Mutating a nanobody against an HTH iclR-type domain

The target is an HTH iclR-type domain-containing protein from Myxococcota, possibly just one domain of it.

Target sequence: MTTHKRTTSEEAIALLGSVHELSRANLPIDLGVLAGRLGWGVGRVIRVLSHLEKKGLADRGRCRLSLAGLAVATMLEASRATAAA

Starting nanobody, numbered sequentially along the chain: QVQLQQSGGGLVQAGGSLRLSCAASGRTSSIVEMGWFRQAPGKEREFVGGIKTSNGRTTYADSVRGRFTISRDDAKATVYLQMNSLKPEDTAVYYCATLNEYYVGGGPVYDVIWGQGTQVTVSS

Computed backbone of the complex, before any changes:
């Protein structure tokens, strides 16, 4: 069986949210921490982070969001806060 | 820690131009990206454009591409937003922002510092 996995919007949203949450908590961010939080293998984290980088939303080498990525993550955070109430 | 001071802004006729400035002071070596956001009444704050400090690469929102230009003076830790061909829908409070990277033991973290905002009003 051969599958070539494409990055979904749901994966991109989840990774953006995790990076944003760690940043707000002033916690270190690396591939292992993100993989653990998301329940993903490190390879999946790299693929999704690379996808975000192509969209201008992240910096893969620094494992962080761009300013554009932060804008998206902040909007997602507002949606989650409303749903959690 | 980084402090931001914005300048520029004001009232301008449609089709006109304005230039905004944002000067960073303090721990400016922590800045990895500088950029601009805007917030119109009743709308979410939206990204306008940014410039990376490492290589000068710029990114723009589609709504402003070709009309707005971001530039940076490395020596002064200052970013500029040149706004041309202004439209009434560009009316908003414009915020400068910096993305800052810090190291705290286990690896890098980052934070965003916001400027105070400046009103831009484009009349018909």
């Amino acid at each position: 069986m051969t599958t070539h996995k494409r990055t979904t919007s749901e994966e991109a949203i989840a990774l953006l949210g995790s990076v944003h949450e760690l940043s707000r908590a002033n916690l270190p961010i690396d591939l292992g921490v993100l993989a653990g939080r998301l329940g993903w293998g490190v390879g999946r984290v790299i693929r999704v982070l690379s996808h975000l980088e192509k969209k201008g939303l992240a910096d893969r080498g620094r494992c962080r969001l761009s300013l554009a990525g932060l804008a998206v993550a902040t909007m997602l955070e507002a949606s989650r806060a409303t749903a959690a109430a | 820690q980084v402090q931001l001071q914005q300048s520029g802004g004001g009232l301008v006729q449609a089709g006109g131009s304005l230039r905004l400035s944002c000067a960073a002071s303090g721990r400016t070596s922590s800045i990895v990206e500088m950029g601009w956001f805007r917030q119109a009444p009743g709308k979410e704050r939206e990204f306008v454009g940014g410039i990376k400090t490492s290589n000068g690469r710029t990114t723009y929102a589609d709504s402003v591409r070709g009309r707005f230009t971001i530039s940076r003076d490395d020596a002064k830790a200052t970013v500029y937003l040149q706004m041309n061909s202004l439209k009434p829908e560009d009316t908003a409070v414009y915020y400068c922002a910096t993305l800052n990277e810090y190291y705290v033991g286990g690896g890098p973290v980052y934070d965003v510092i916001w400027g105070q905002g400046t009103q831009v009003t484009v009349s018909s």

All structures and binding outcomes here are computed predictions, not measurements.

With Glu33→Ile in place, the target is predicted to be engaged far worse than by the starting design. Glu33, in the binder's CDR1, lies against target Leu67 and hydrogen-bonds to its backbone. An isoleucine side chain cannot make that bond, which may explain why no reliable pose emerges.

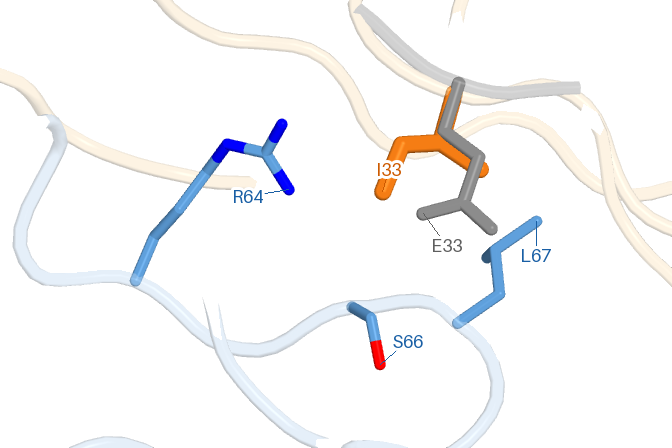
Glu33→Ile, laid onto the earlier pose beside target Arg64, Ser66 and Leu67, with the old side chain gray, the new one orange and target residues blue. Only one of the repeated predictions is pictured each time, with dashes for its possible hydrogen bonds; the description keeps to bonds found in a majority of the models.

Asp111→Leu in the binder's CDR3 leaves predicted binding about flat. Neither side chain keeps steady contact with the target, so exchanging a charge for a hydrocarbon plausibly matters little here, although binder Val109 loses touch with target Pro28. The starting design remains the running best.

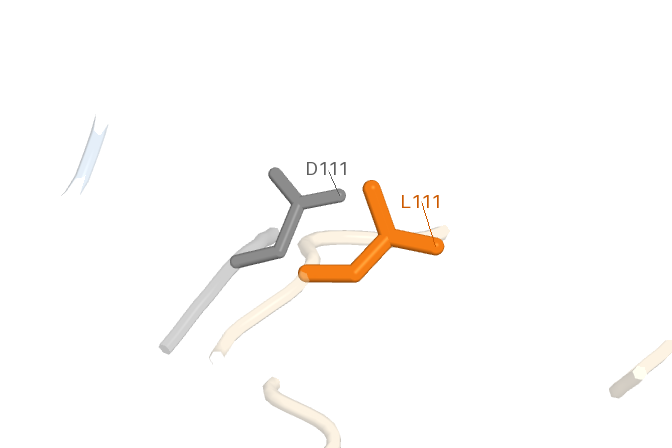
Asp111→Leu, with no target residue near enough to draw.

The CDR3 pair Tyr103→Pro/Gly107→Tyr is favorable in the prediction and becomes the running best. Gly107 only grazes target Pro28, whereas tyrosine rests against loop residues Asn26 and Pro28 and hydrogen-bonds to the Asn26 backbone. Position 103 makes no steady contact before or after. Elsewhere, binder Lys52 gains a salt bridge to target Asp59, and binder Tyr110 reaches target Arg62. The new tyrosine is the likelier contributor, but its effect cannot be separated from the proline's.

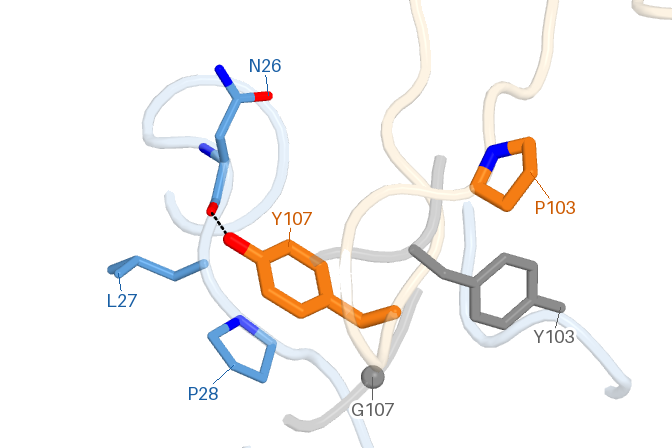
Tyr103→Pro/Gly107→Tyr, with target Asn26, Leu27 and Pro28.

After Glu33→Asp/Tyr110→Pro, the binder is expected to show a large loss in affinity relative to the running best. The shorter aspartate keeps the backbone hydrogen bond to target Leu67 but loses Ser66. In CDR3, Tyr110 lies against target Arg62 and Arg64, while proline merely brushes Ser23 and Asn26. Losing the ring may be the greater cost, though both mutations could contribute.

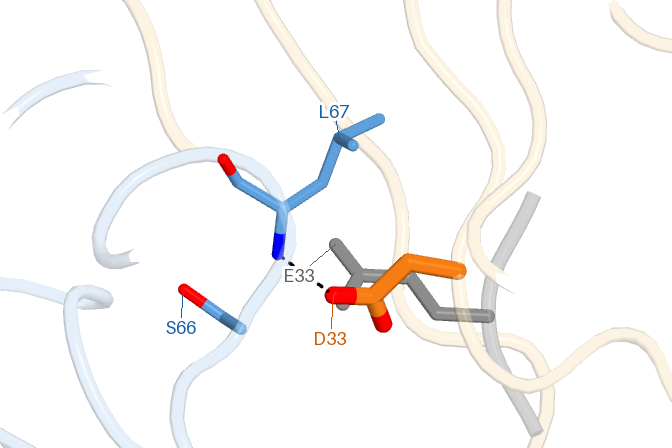
Glu33→Asp, with target Ser66 and Leu67.

With Val112→Ile in CDR3, the modelled binder engages the target worse than the running best does. Both side chains touch Leu67, on a target helix. Binder Leu99 gains contact with target Leu70, while binder Tyr110 loses Arg62. The extra carbon may disturb neighboring packing, so a larger hydrophobe is not automatically a better one.

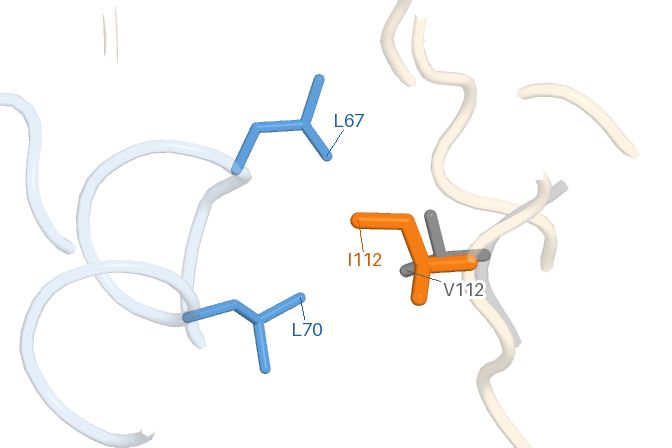
Val112→Ile, with target Leu67 and Leu70.

Val32→Ile/Glu101→Asn/Tyr107→His sends predicted binding sharply down. In CDR1, isoleucine preserves valine's contact with target Arg62. In CDR3, however, neutral asparagine gives up the Glu101 salt bridge to that arginine, and histidine loses the tyrosine's hold on target Asn26 and Pro28. The pose shifts and binder Lys52 parts from target Asp59, so no single mutation can be blamed.

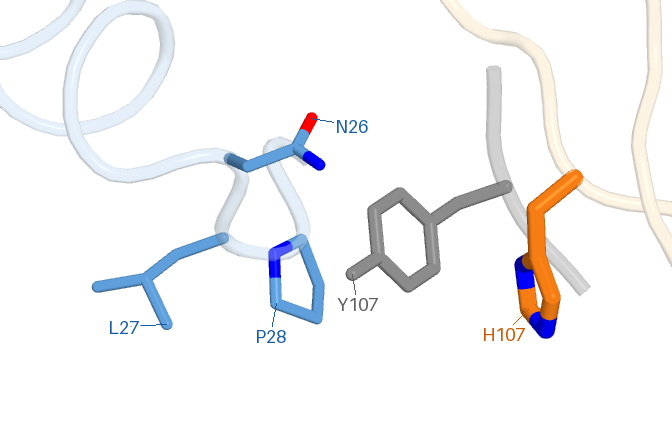
Tyr107→His, with target Asn26, Leu27 and Pro28.

Lys52→Arg, in CDR2, has a favorable predicted effect and joins the running best. Lysine forms a salt bridge with target Asp59. Arginine stays against Asp59, forms a salt bridge with Glu53 and hydrogen-bonds to the Ala58 backbone. Its broad guanidinium group can donate hydrogen bonds in several directions, which seems to suit this acidic patch.

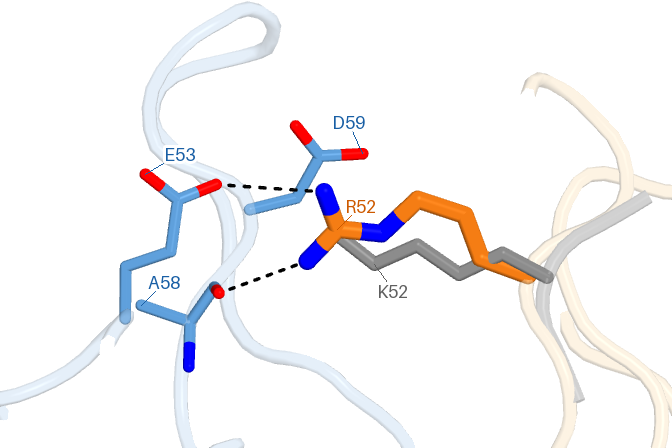
Lys52→Arg, with target Glu53, Ala58 and Asp59.

After the CDR3 mutations Leu99→Val/Val112→Ile, computed affinity falls below that of the running best. Position 99 retains contact with target Leu67, while position 112 moves from Leu67 to Leu70. Since Ile112 is also unfavorable alone, it may account for the loss, and this candidate says little about Val99.

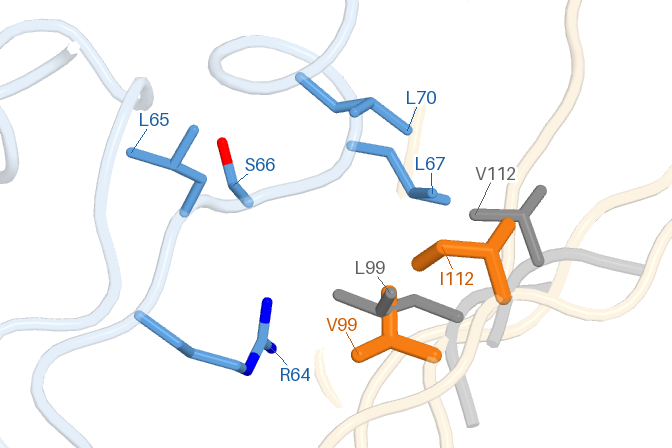
Leu99→Val/Val112→Ile, with target Arg64, Leu67, Leu70 and nearby residues.

With Ser54→Asp/Leu99→Val/Asp111→Pro in place, predicted engagement improves, and all three mutations enter the running best. In CDR2, Ser54 has no steady contact, but aspartate forms a salt bridge with target Arg62, despite lying near the like-charged Asp59. Val99 touches target Arg64 as well as Leu67. Pro111 makes no steady contact, though it may stiffen CDR3.

The surrounding charges also rearrange. Binder Glu33 gains a salt bridge to target Arg64, binder Glu101 loses its bridge to Arg62, and binder Arg52 gives up its bond to target Ala58 and sits near the like-charged Arg62. The gain belongs to the combination.

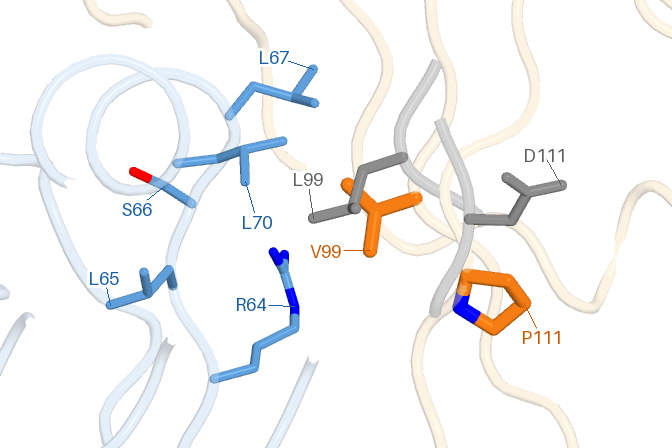
Leu99→Val/Asp111→Pro, with target Arg64, Leu67, Leu70 and nearby residues.

Val32→Pro/Tyr107→Arg/Tyr110→Leu puts modelled binding far below the running best. Pro32 keeps target Arg62 but loses Arg64, and Leu110 does the reverse. Arg107 retains target Pro28 without the tyrosine's Leu27 contact or Asn26 hydrogen bond. Binder Glu33 and Asp54 lose their salt bridges, although Glu101 regains its own. The damage appears to be spread across the interface.

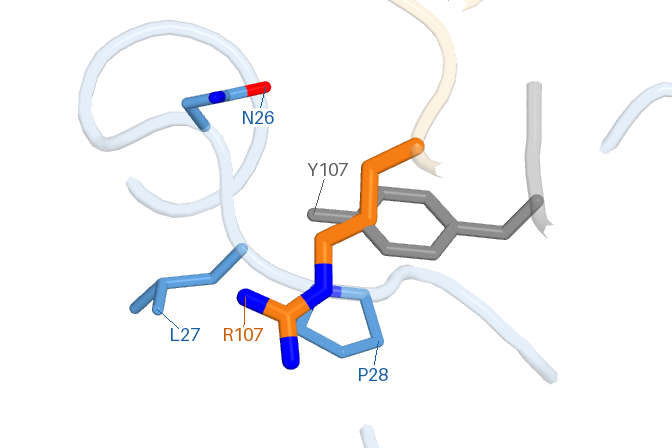
Tyr107→Arg, with target Asn26, Leu27 and Pro28.

The combination Arg57→Asn/Val99→Met/Tyr110→Asn is predicted to be strongly unfavorable. In CDR2, Arg57 hydrogen-bonds to the backbone of target Glu53 and Lys54, which the shorter asparagine does not reach. Met99 keeps target Leu67 but loses Arg64. Asn110 hydrogen-bonds to Arg64 yet leaves Arg62, and binder Glu33 and Asp54 again lose their salt bridges. The new hydrogen bond evidently cannot offset the combined losses.

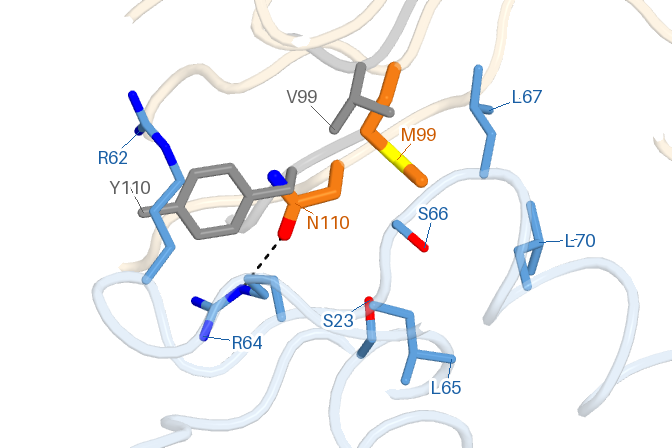
Val99→Met/Tyr110→Asn, with target Arg62, Arg64, Leu67 and nearby residues.

After Arg52→His, the binder is expected to show roughly the same affinity as the running best, which keeps arginine. Histidine forfeits the salt bridges to target Glu53 and Asp59 and only skims Arg64 and Ser66. However, it removes a positive charge near target Arg62, and binder Asp54 no longer crowds target Asp59. Lost attraction and relieved repulsion may cancel, so arginine's earlier advantage over lysine does not make it indispensable.

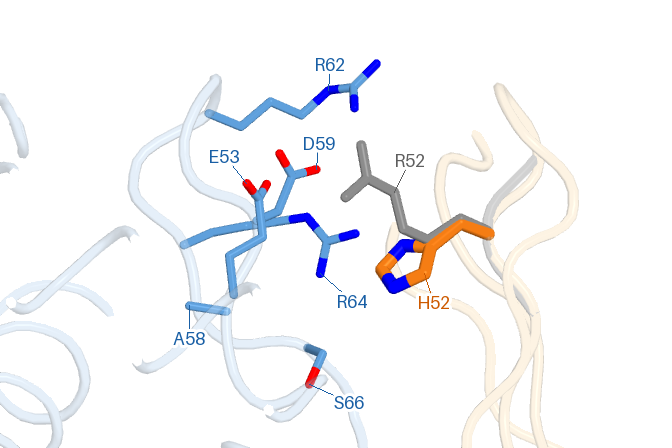
Arg52→His, with target Glu53, Asp59, Arg62, Arg64 and nearby residues.

With Asp54→Glu/Val112→Gly, the target is engaged far worse in the prediction than by the running best. Glutamate preserves the salt bridge to target Arg62, but glycine has no side chain to cover Leu67. The pose shifts, binder Arg52 and Arg57 lose their bonds to target Glu53, and binder Glu33 loses its bridge to Arg64. The missing valine is a plausible cause, although the longer acid could also displace CDR2.

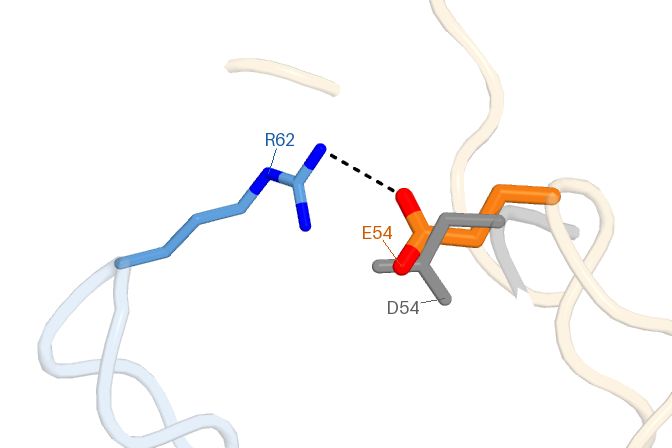
Asp54→Glu, with target Arg62.

Tyr110→Arg alone brings predicted binding steeply down. The tyrosine lies against target Arg62 and Arg64, whereas arginine finds no steady contact, probably because those like charges repel it. The disturbance extends to CDR2, where Arg52 and Asp54 lose their salt bridges to target Glu53 and Arg62, respectively.

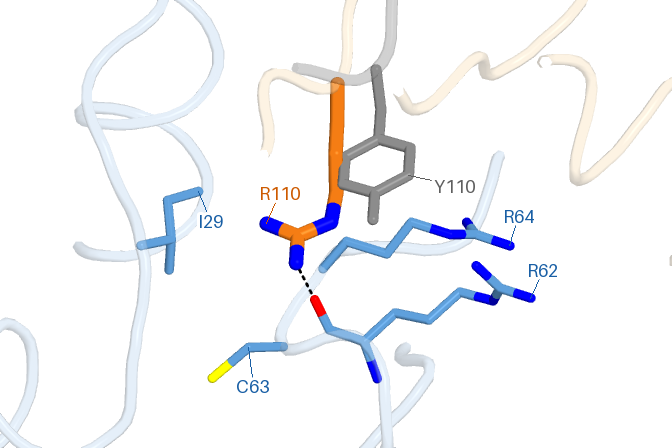
Tyr110→Arg, with target Ile29, Arg62, Cys63 and Arg64.

Tyr110→Phe has essentially no computed effect, and the running best keeps tyrosine. Phenylalanine maintains contact with target Arg62 and Arg64, and binder Glu101 regains its bridge to Arg62. The hydroxyl therefore looks dispensable. What seems to matter is the aromatic ring, a surface well suited to lying against arginine side chains.

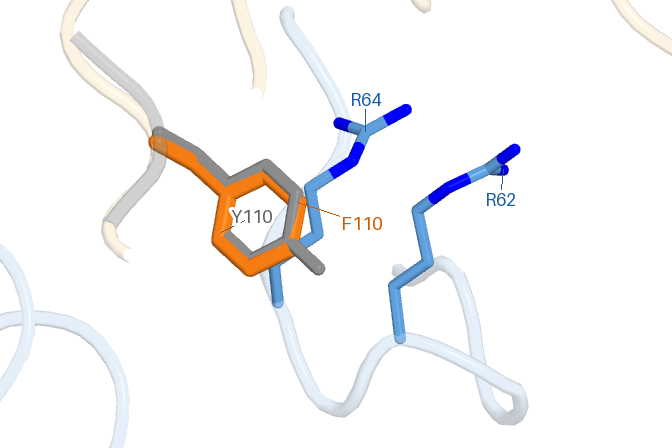
Tyr110→Phe, with target Arg62 and Arg64.

After Tyr107→Leu/Tyr110→His, expected affinity drops relative to the running best. Leucine touches target Pro28 but loses Leu27 and the Asn26 hydrogen bond. The histidine ring still meets target Arg62 and Arg64, while binder Val112 slips off Leu67. The contacts point more toward position 107, without clearing the smaller, more polar ring at 110.

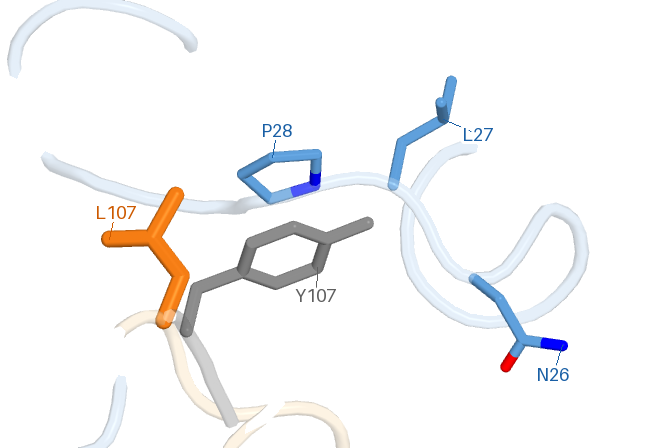
Tyr107→Leu, with target Asn26, Leu27 and Pro28.

With Ala97→Tyr/Val99→Tyr in place, predicted engagement is far poorer than for the running best. These small CDR3 residues both touch target Leu67, and Val99 also meets Arg64. The candidate has no dependable pose to inspect, but the bulky rings probably crowd the space that Leu67 occupies.

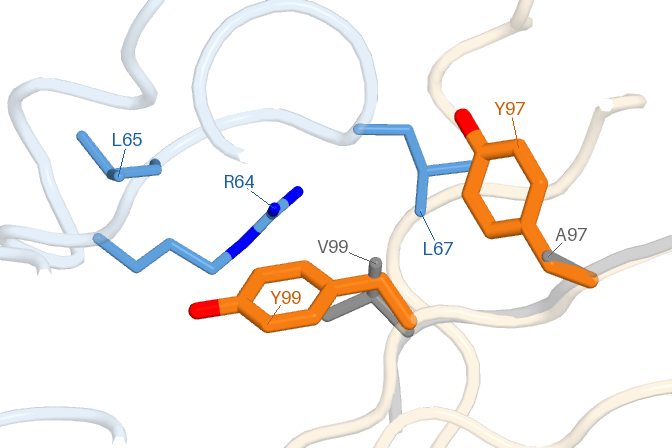
Ala97→Tyr/Val99→Tyr, laid onto the earlier pose, with target Arg64, Leu65 and Leu67.

Val99→Leu/Tyr107→Gly, which restores two starting residues, lowers modelled binding against the running best. Leucine keeps target Leu67 but loses Arg64, and glycine has no steady contact with the target loop from Asn26 to Pro28. This is consistent with a useful role for Tyr107, though the simultaneous change at 99 leaves its share uncertain.

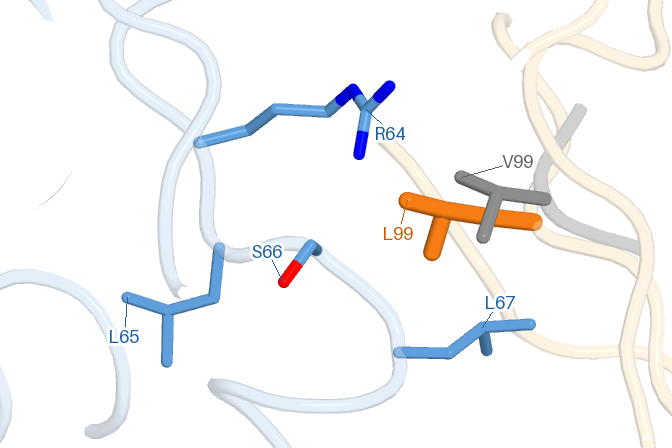
Val99→Leu, with target Arg64, Leu65, Ser66 and Leu67.

Tyr107→Lys/Tyr110→Leu is heavily unfavorable in the prediction. Lysine loses target Asn26 and Leu27 and scarcely reaches Pro28, while leucine holds neither Arg62 nor Arg64. Aliphatic chains seem to be poor substitutes for these rings. Binder Glu101 again pairs with target Arg62, so that salt bridge is not enough to rescue a candidate.

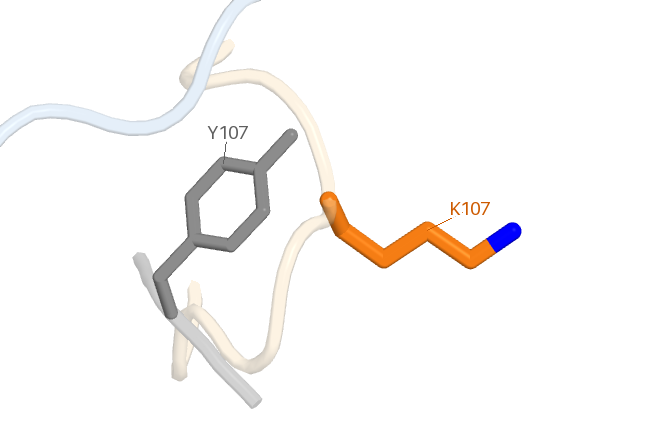
Tyr107→Lys, with the old binder laid onto the new pose and no target residue near enough to draw.

The best design overall carries Lys52→Arg/Ser54→Asp/Leu99→Val/Tyr103→Pro/Gly107→Tyr/Asp111→Pro. It is predicted to bind far better than the starting nanobody, with a confidently modelled interface.

Final sequence: QVQLQQSGGGLVQAGGSLRLSCAASGRTSSIVEMGWFRQAPGKEREFVGGIRTDNGRTTYADSVRGRFTISRDDAKATVYLQMNSLKPEDTAVYYCATVNEYPVGGYPVYPVIWGQGTQVTVSS

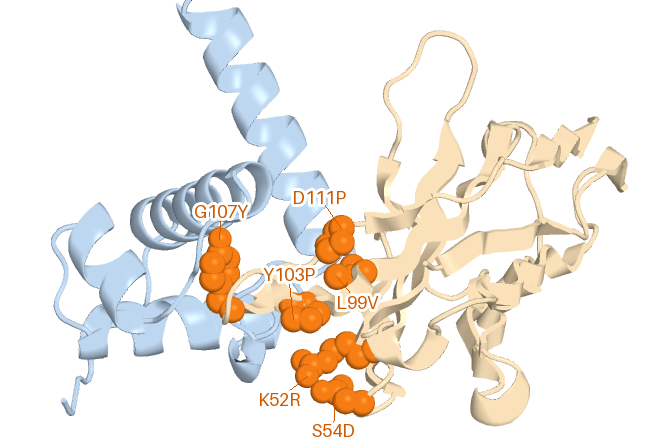
The final complex, with the target pale blue, the binder pale orange and side chains that differ from the start as orange spheres.

Against this target, the predictions favor a close hydrophobic fit around Leu67. The binder supplies it with Ala97, Val99 and Val112, together with framework Phe37 and Phe47, which also touch target Ala71 and Ala68, respectively, and are never mutated here. Beside them, binder Glu33 provides an acidic side chain that bonds to the Leu67 backbone and pairs with target Arg64.

Target Arg62 and Arg64 favor tyrosine or phenylalanine at binder position 110, with Val32 alongside and Asp54 offering a complementary charge. The target loop from Asn26 to Pro28 is best served by tyrosine at binder position 107, although that preference rests on combined mutations. Near target Glu53, binder Arg57 bonds to the backbone, and position 52 favors arginine over lysine, with histidine matching arginine once the later mutations are present.

The predictions argue against isoleucine at binder position 33 or 112, a positive charge at 110, and combinations that remove the side chain at 112, put bulky rings at 97 and 99, or replace the rings at 107 and 110 with aliphatic chains.